# Shaping a nanobody against a MarR family regulator

The target is a bacterial transcriptional regulator of the MarR family. The site is a helical surface where nonpolar side chains lie among charged ones, many of them glutamates.

Target sequence: MGEEKDLLSGDYRALAEFRYQIRKFLRFSEEAARTAGLEPQQHQLLLAVKGLPEGARATIGEIADRLQIQHHSTVELVDRLEQHGYVNRKRSDRDKREVLIVLTPKSERILRELSVHHQELLLEHGTSLVTSLKKSMNAKDRGKKEKSAPAKLKSRAAAAQD

Starting nanobody: QVQLQESGGGLVQPGGSLRLSCAASGSIFRLSILGWYRQAPGKQRELVAAIVGASAANYADSVKGRFTISRDNAKNTVYLQMNSLKPEDTAVYYCTAFTFLTAGNYWGQGTQVTVSS

Every structure and outcome here is computed rather than measured, so effects on binding are at best plausible guesses. Residues are numbered sequentially along each chain, not by an antibody scheme. Each round edits the incumbent, the best design so far, in its binding loops, CDR1 to CDR3.

## CDR1 and its neighboring loops

Is the L31K variant predicted to bind the target more strongly? No, it appears to bind more weakly. In CDR1, L31 rests against the target's E120, L121 and E124 and makes a backbone hydrogen bond to H117. Lysine gives up L121 and H117 and forms a salt bridge with E124, while the binder's R30 loses its own. The edit seems to spend nonpolar packing merely to relocate a charge pair.

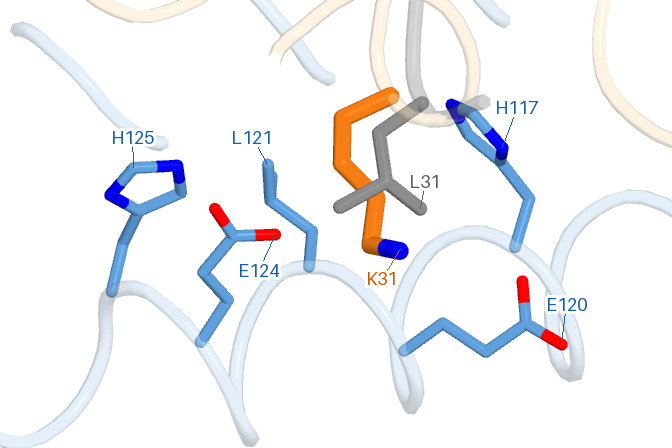
L31K beside target H117, E120, L121 and E124, with the old side chain gray, the new one orange and target residues blue. Dashes in these pictures mark polar contacts in a single prediction; the discussion ignores those that don't recur across predictions.

Is L31I/A56E tolerated without loss of predicted affinity? No, the computed loss is large. Isoleucine keeps the bond to target H117 but loses leucine's packing. In CDR2, glutamate lies against target A36, I110 and E113, without alanine's backbone bond to E113. The pose shifts and binder R30 loses its salt bridge. Isoleucine's branching or repulsion between the glutamates could be responsible.

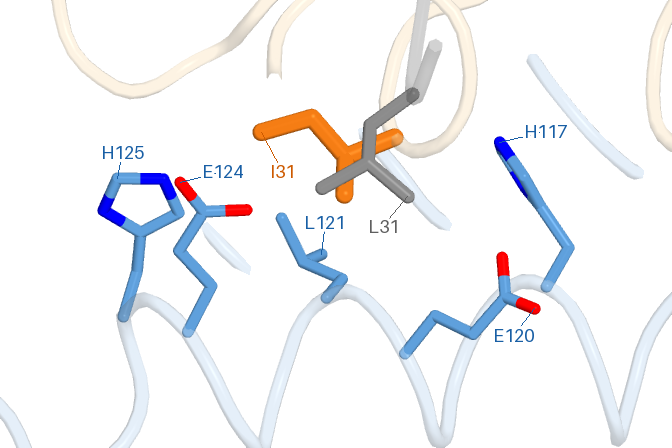
L31I near target H117, E120, L121 and E124.

If the binder carried L31G/L101Q, would its modelled binding get stronger? No, it would weaken instead. Glycine only grazes the patch that leucine covers. In CDR3, glutamine keeps the contact with target H125 and adds a backbone bond to K24, while binder V52 reaches target A36 and L114. These gains apparently cannot replace the missing side chain at 31.

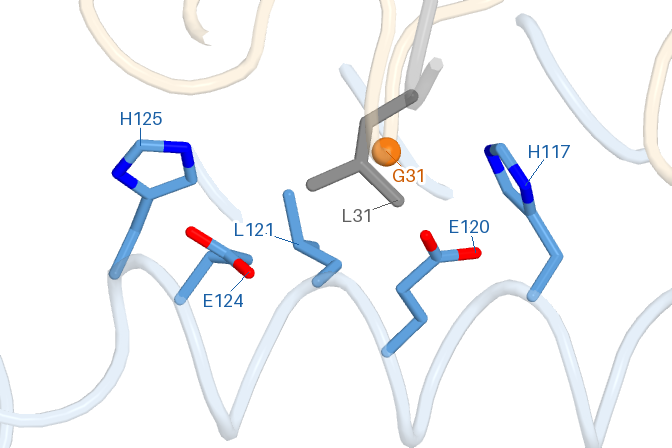
L31G facing target H117, E120, L121 and E124.

Is R30Y predicted to strengthen binding? No, it appears comparable. This CDR1 arginine's salt bridge with target E124 gives way to glancing tyrosine contacts with H117, E120 and E124. Binder I28 now meets target E124, and binder L101 gains a backbone bond to target K24, which may compensate. The incumbent keeps arginine.

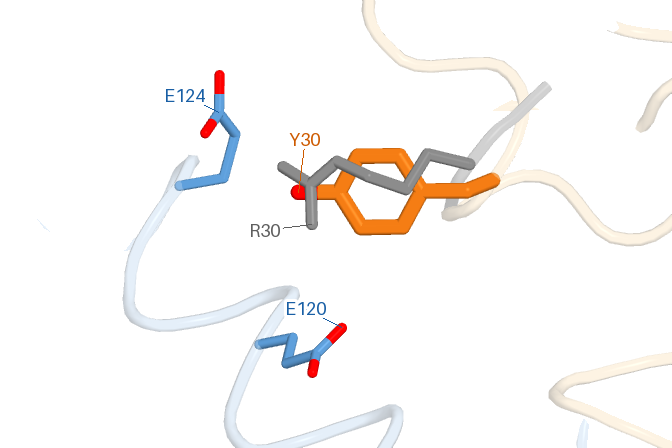
R30Y beside target E120 and E124.

Can the binder take L31W/T102S without losing predicted affinity? No, the computed affinity falls. Tryptophan spreads over target E120, L121, E124 and H125, but the backbone bond to H117 disappears, as does binder R30's salt bridge. CDR3 position 102 has no steady contact before or after. The bulky ring may keep CDR1 from seating closely.

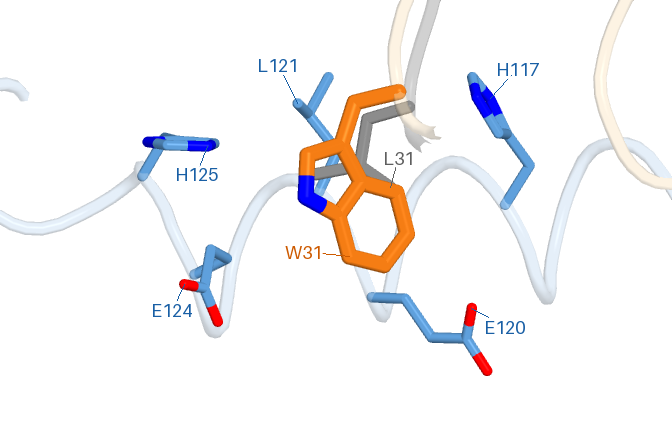
L31W among target H117, E120, L121, E124 and H125.

## CDR2 and CDR3 along the helices

Would V52D/S55L make the modelled binding stronger? No, it would weaken sharply. In the incumbent's CDR2, V52 nestles against target A32, T35 and H117, and S55 hydrogen-bonds to target E113. The variant cannot be placed reliably, so its contacts are unknown. Burying a charge and removing a bonding hydroxyl are both plausible costs.

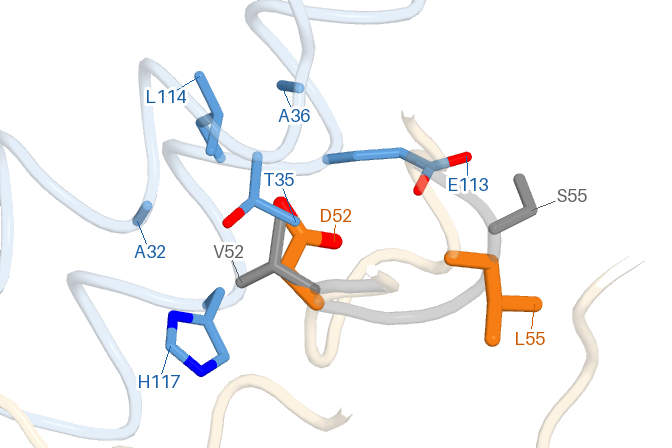
V52D/S55L laid onto the incumbent's pose, near target A32, T35, E113 and H117.

Is T102S alone predicted to bind the target more strongly? Yes, it appears to, and it becomes the incumbent. Where threonine has no steady partner, serine makes a backbone hydrogen bond to target R27, perhaps because shedding a methyl group lets the loop settle. Binder R30 loses its salt bridge with target E124 here too, so that pair looks dispensable. The result also points to tryptophan as the liability in L31W/T102S.

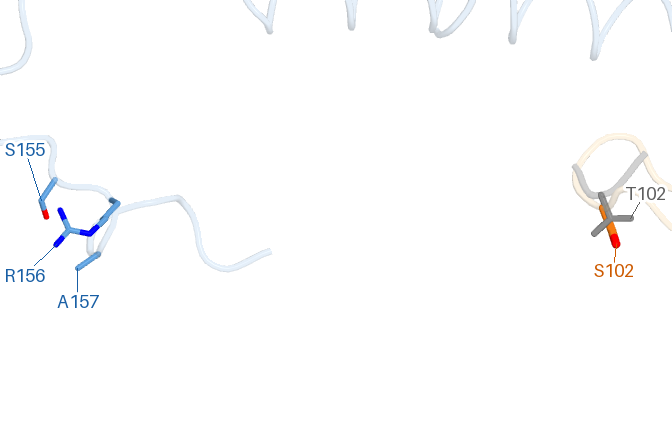
T102S with target S155, R156 and A157.

Is A54S tolerated without loss of predicted affinity? Yes, with computed affinity about unchanged. The CDR2 alanine only brushes target E113, whereas serine hydrogen-bonds to it. Such a bond may gain little over those both groups already make with water. The edit is not carried forward.

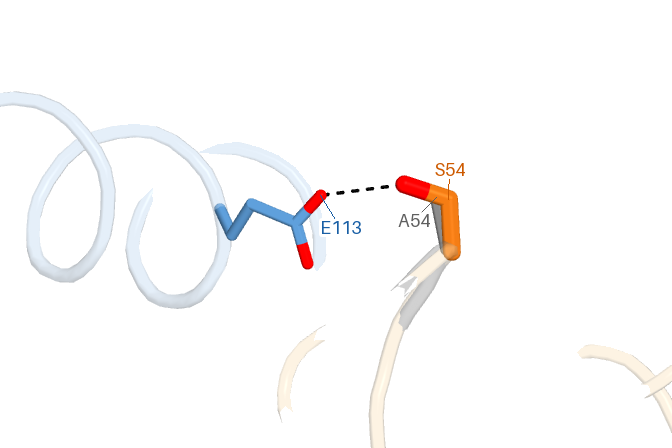
A54S next to target E113.

If the binder carried N58T/L101E, would its modelled binding get stronger? Yes, it would, and both edits join the incumbent. In CDR2, threonine keeps asparagine's packing and backbone-to-backbone bond with target T35. In CDR3, glutamate lies against target H125 as leucine does. These unchanged contacts do not explain the gain, and neither edit can be credited alone.

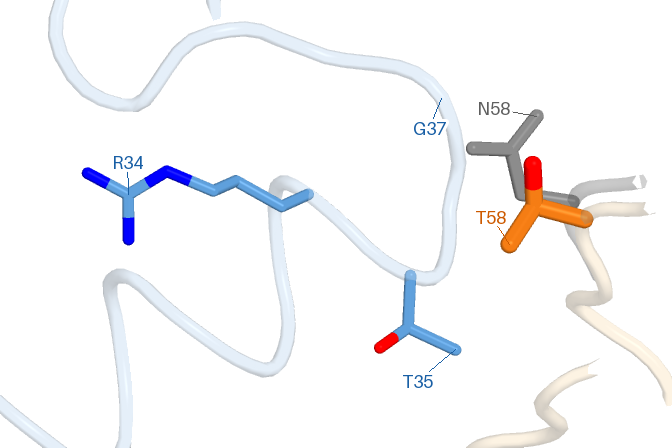
N58T beside target R34, T35 and G37.

Is the I28N/A56L variant predicted to bind more strongly? Yes, it appears stronger and takes over as the incumbent. Leucine retains alanine's contact with target A36 and backbone bond to E113, and adds packing against I110, E113 and L114. In CDR1, asparagine largely withdraws from target E124, while binder S102's bond to target R27, which varies between models, shows up again. Filling the nonpolar patch is a likely benefit, although no round separates the edits.

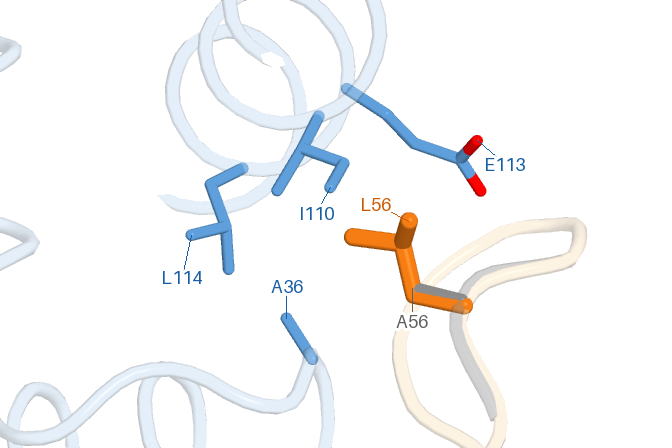
A56L among target A36, I110, E113 and L114.

Does predicted affinity survive S55R/F98Y? Yes, it is about unchanged, and the incumbent stays. Arginine replaces serine's hydrogen bonds to target E113 with a salt bridge. In CDR3, tyrosine keeps phenylalanine's packing against target F28 and E31 and turns its R27 contact into a hydrogen bond. Bonds from binder A54 to target E113 and from binder E101 to target H125 vanish, so gains and losses may cancel.

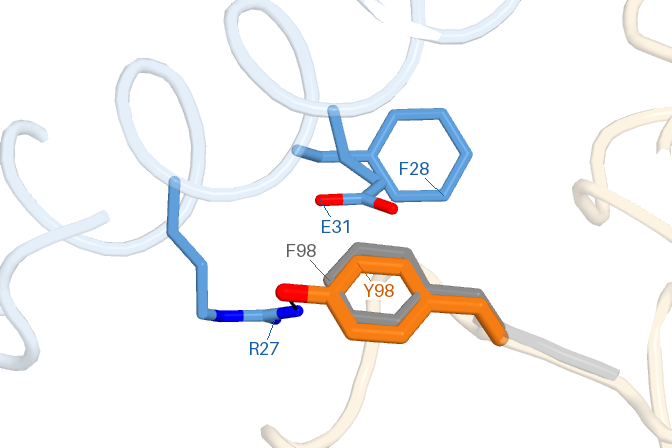
F98Y beside target R27, F28 and E31.

Would A54V strengthen the modelled binding? No, it would stay about the same, so alanine remains. Valine makes the same backbone bond to target E113 as alanine does in this incumbent. Its extra carbons find no new partner, which suggests that this side chain matters little.

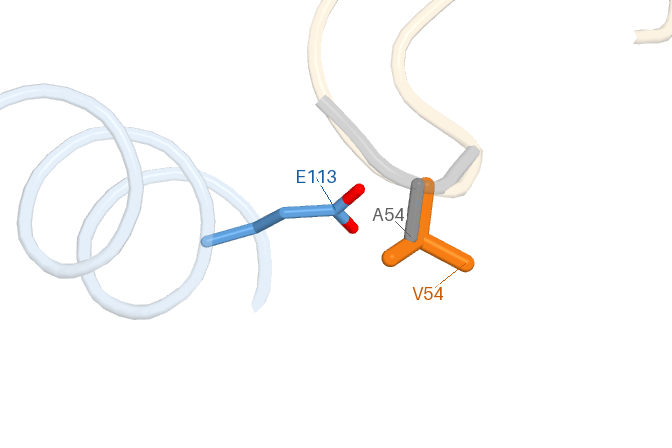
A54V next to target E113.

## Contacts around the target's H117 and R27

Is the L31F variant predicted to bind more strongly? No, it appears weaker. Phenylalanine preserves the backbone bond to target H117 and the packing against E120, L121 and E124, so the contacts leave the loss unexplained. A flat, rigid ring may simply fit this surface less well than leucine.

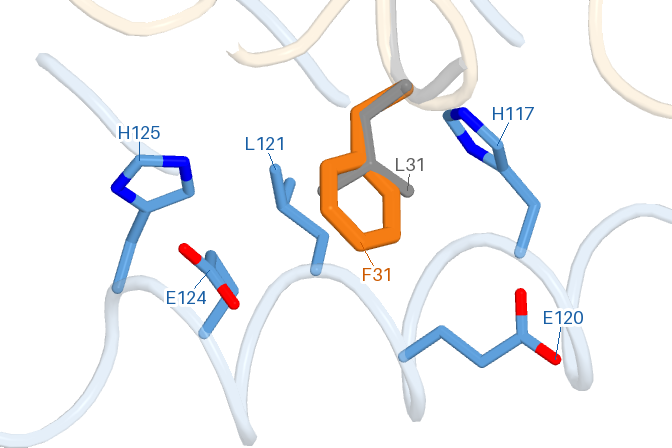
L31F against target H117, E120, L121 and E124.

Is S102Q tolerated without loss of predicted affinity? Yes, with no clear change, and serine is kept. Glutamine makes the same backbone bond to target R27. Neither residue branches next to the backbone as threonine does, which may be why both suit this loop.

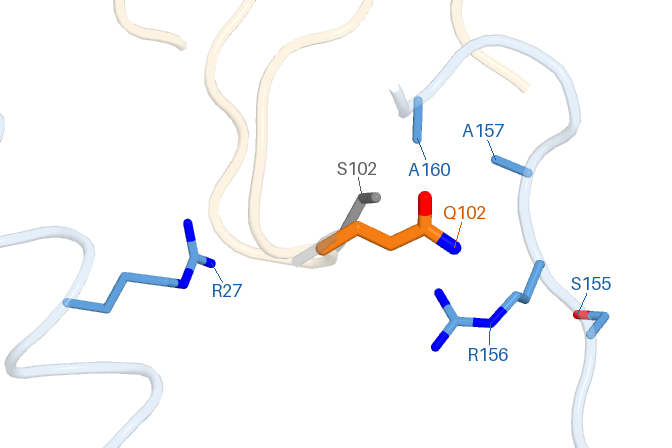
S102Q, with the old binder laid onto the new pose, near target R27, S155, R156 and A157.

If the binder carried L31G/V52L, would its modelled binding get stronger? No, it would weaken. Leucine at 52 meets target A32, T35 and H117 just as valine does, but glycine at 31 is left with only a faint contact to target F28. Binder R30 loses the salt bridge it now makes with target E120, and binder A54 and S55 lose their backbone bonds to target E113. Either edit could contribute.

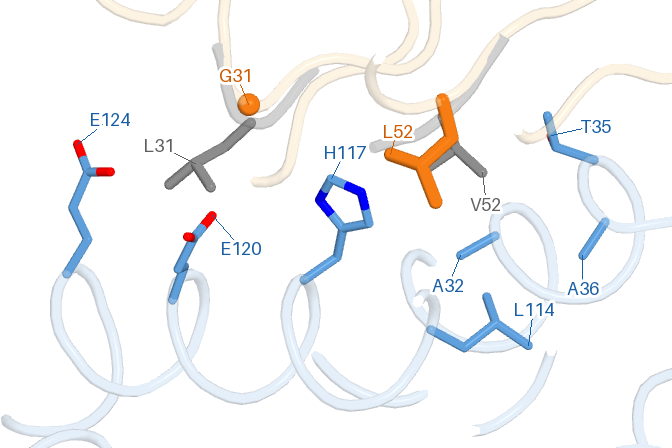
L31G/V52L near target A32, T35, H117, E120 and E124.

Is the V52K/L56F variant predicted to bind more strongly? No, it appears far weaker. Lysine keeps target T35 and H117 but trades A32 for F28, and phenylalanine extends to target T35 and H117 while losing the backbone bond to E113. Binder L31 also lets go of target H117, E120 and L121. Added charge and bulk in CDR2 may pry CDR1 away.

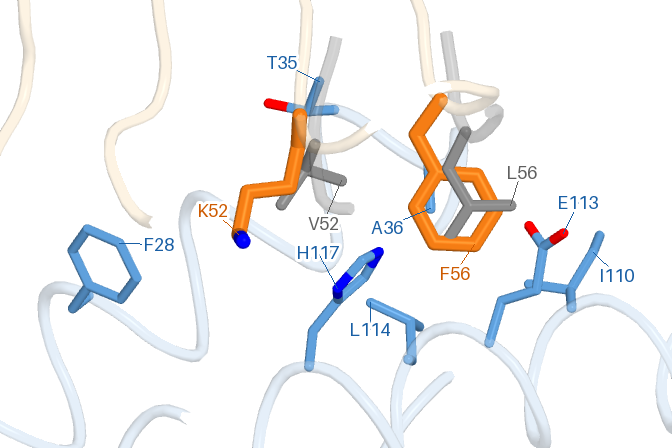
V52K/L56F among target F28, T35, A36, E113 and H117.

## The whole interface

The best design carries I28N/A56L/N58T/L101E/T102S. It is predicted to bind far better than the starting nanobody, and its interface is modelled with confidence.

Final nanobody: QVQLQESGGGLVQPGGSLRLSCAASGSNFRLSILGWYRQAPGKQRELVAAIVGASLATYADSVKGRFTISRDNAKNTVYLQMNSLKPEDTAVYYCTAFTFESAGNYWGQGTQVTVSS

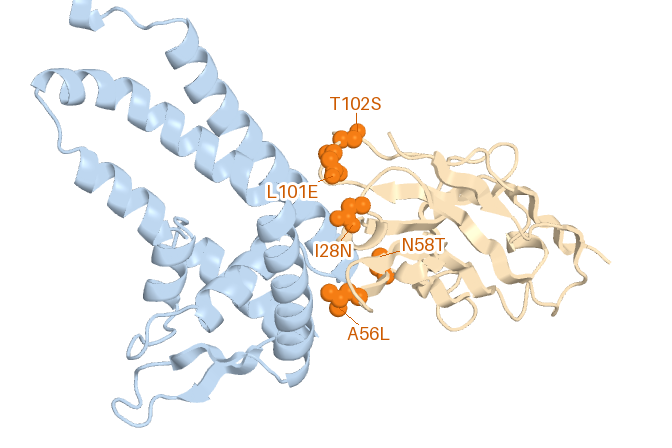
The final complex, with the target pale blue, the binder pale orange and side chains that differ from the start as orange spheres.

What does this target want from a binder? The predictions favor moderately sized nonpolar side chains at the center: leucine at 31 against target L121 and its flanking glutamates, valine at 52 against target A32, T35 and H117, and leucine at 56 against target A36, I110 and L114. The evidence is firmest at 31, since 52 and 56 change only in paired edits. Binder I33, F98 and F100 surround target F28, though only 98 is tested, accepting tyrosine alongside S55R.

Around that center, the predictions favor hydrogen bonds, many involving backbone, from CDR2 to target E113 and from CDR3 to target R27. Serine or glutamine suits position 102, and threonine at 58 and glutamate at 101 are favored as a pair, meeting target T35 and H125 respectively. Positions 30 and 54 tolerate the alternatives tried.

The predictions argue against replacing L31 and, more tentatively, against charge at 52 and glutamate or a bulky ring at 56. A new salt bridge or side-chain hydrogen bond is no assurance of stronger predicted binding, particularly when it costs close nonpolar packing.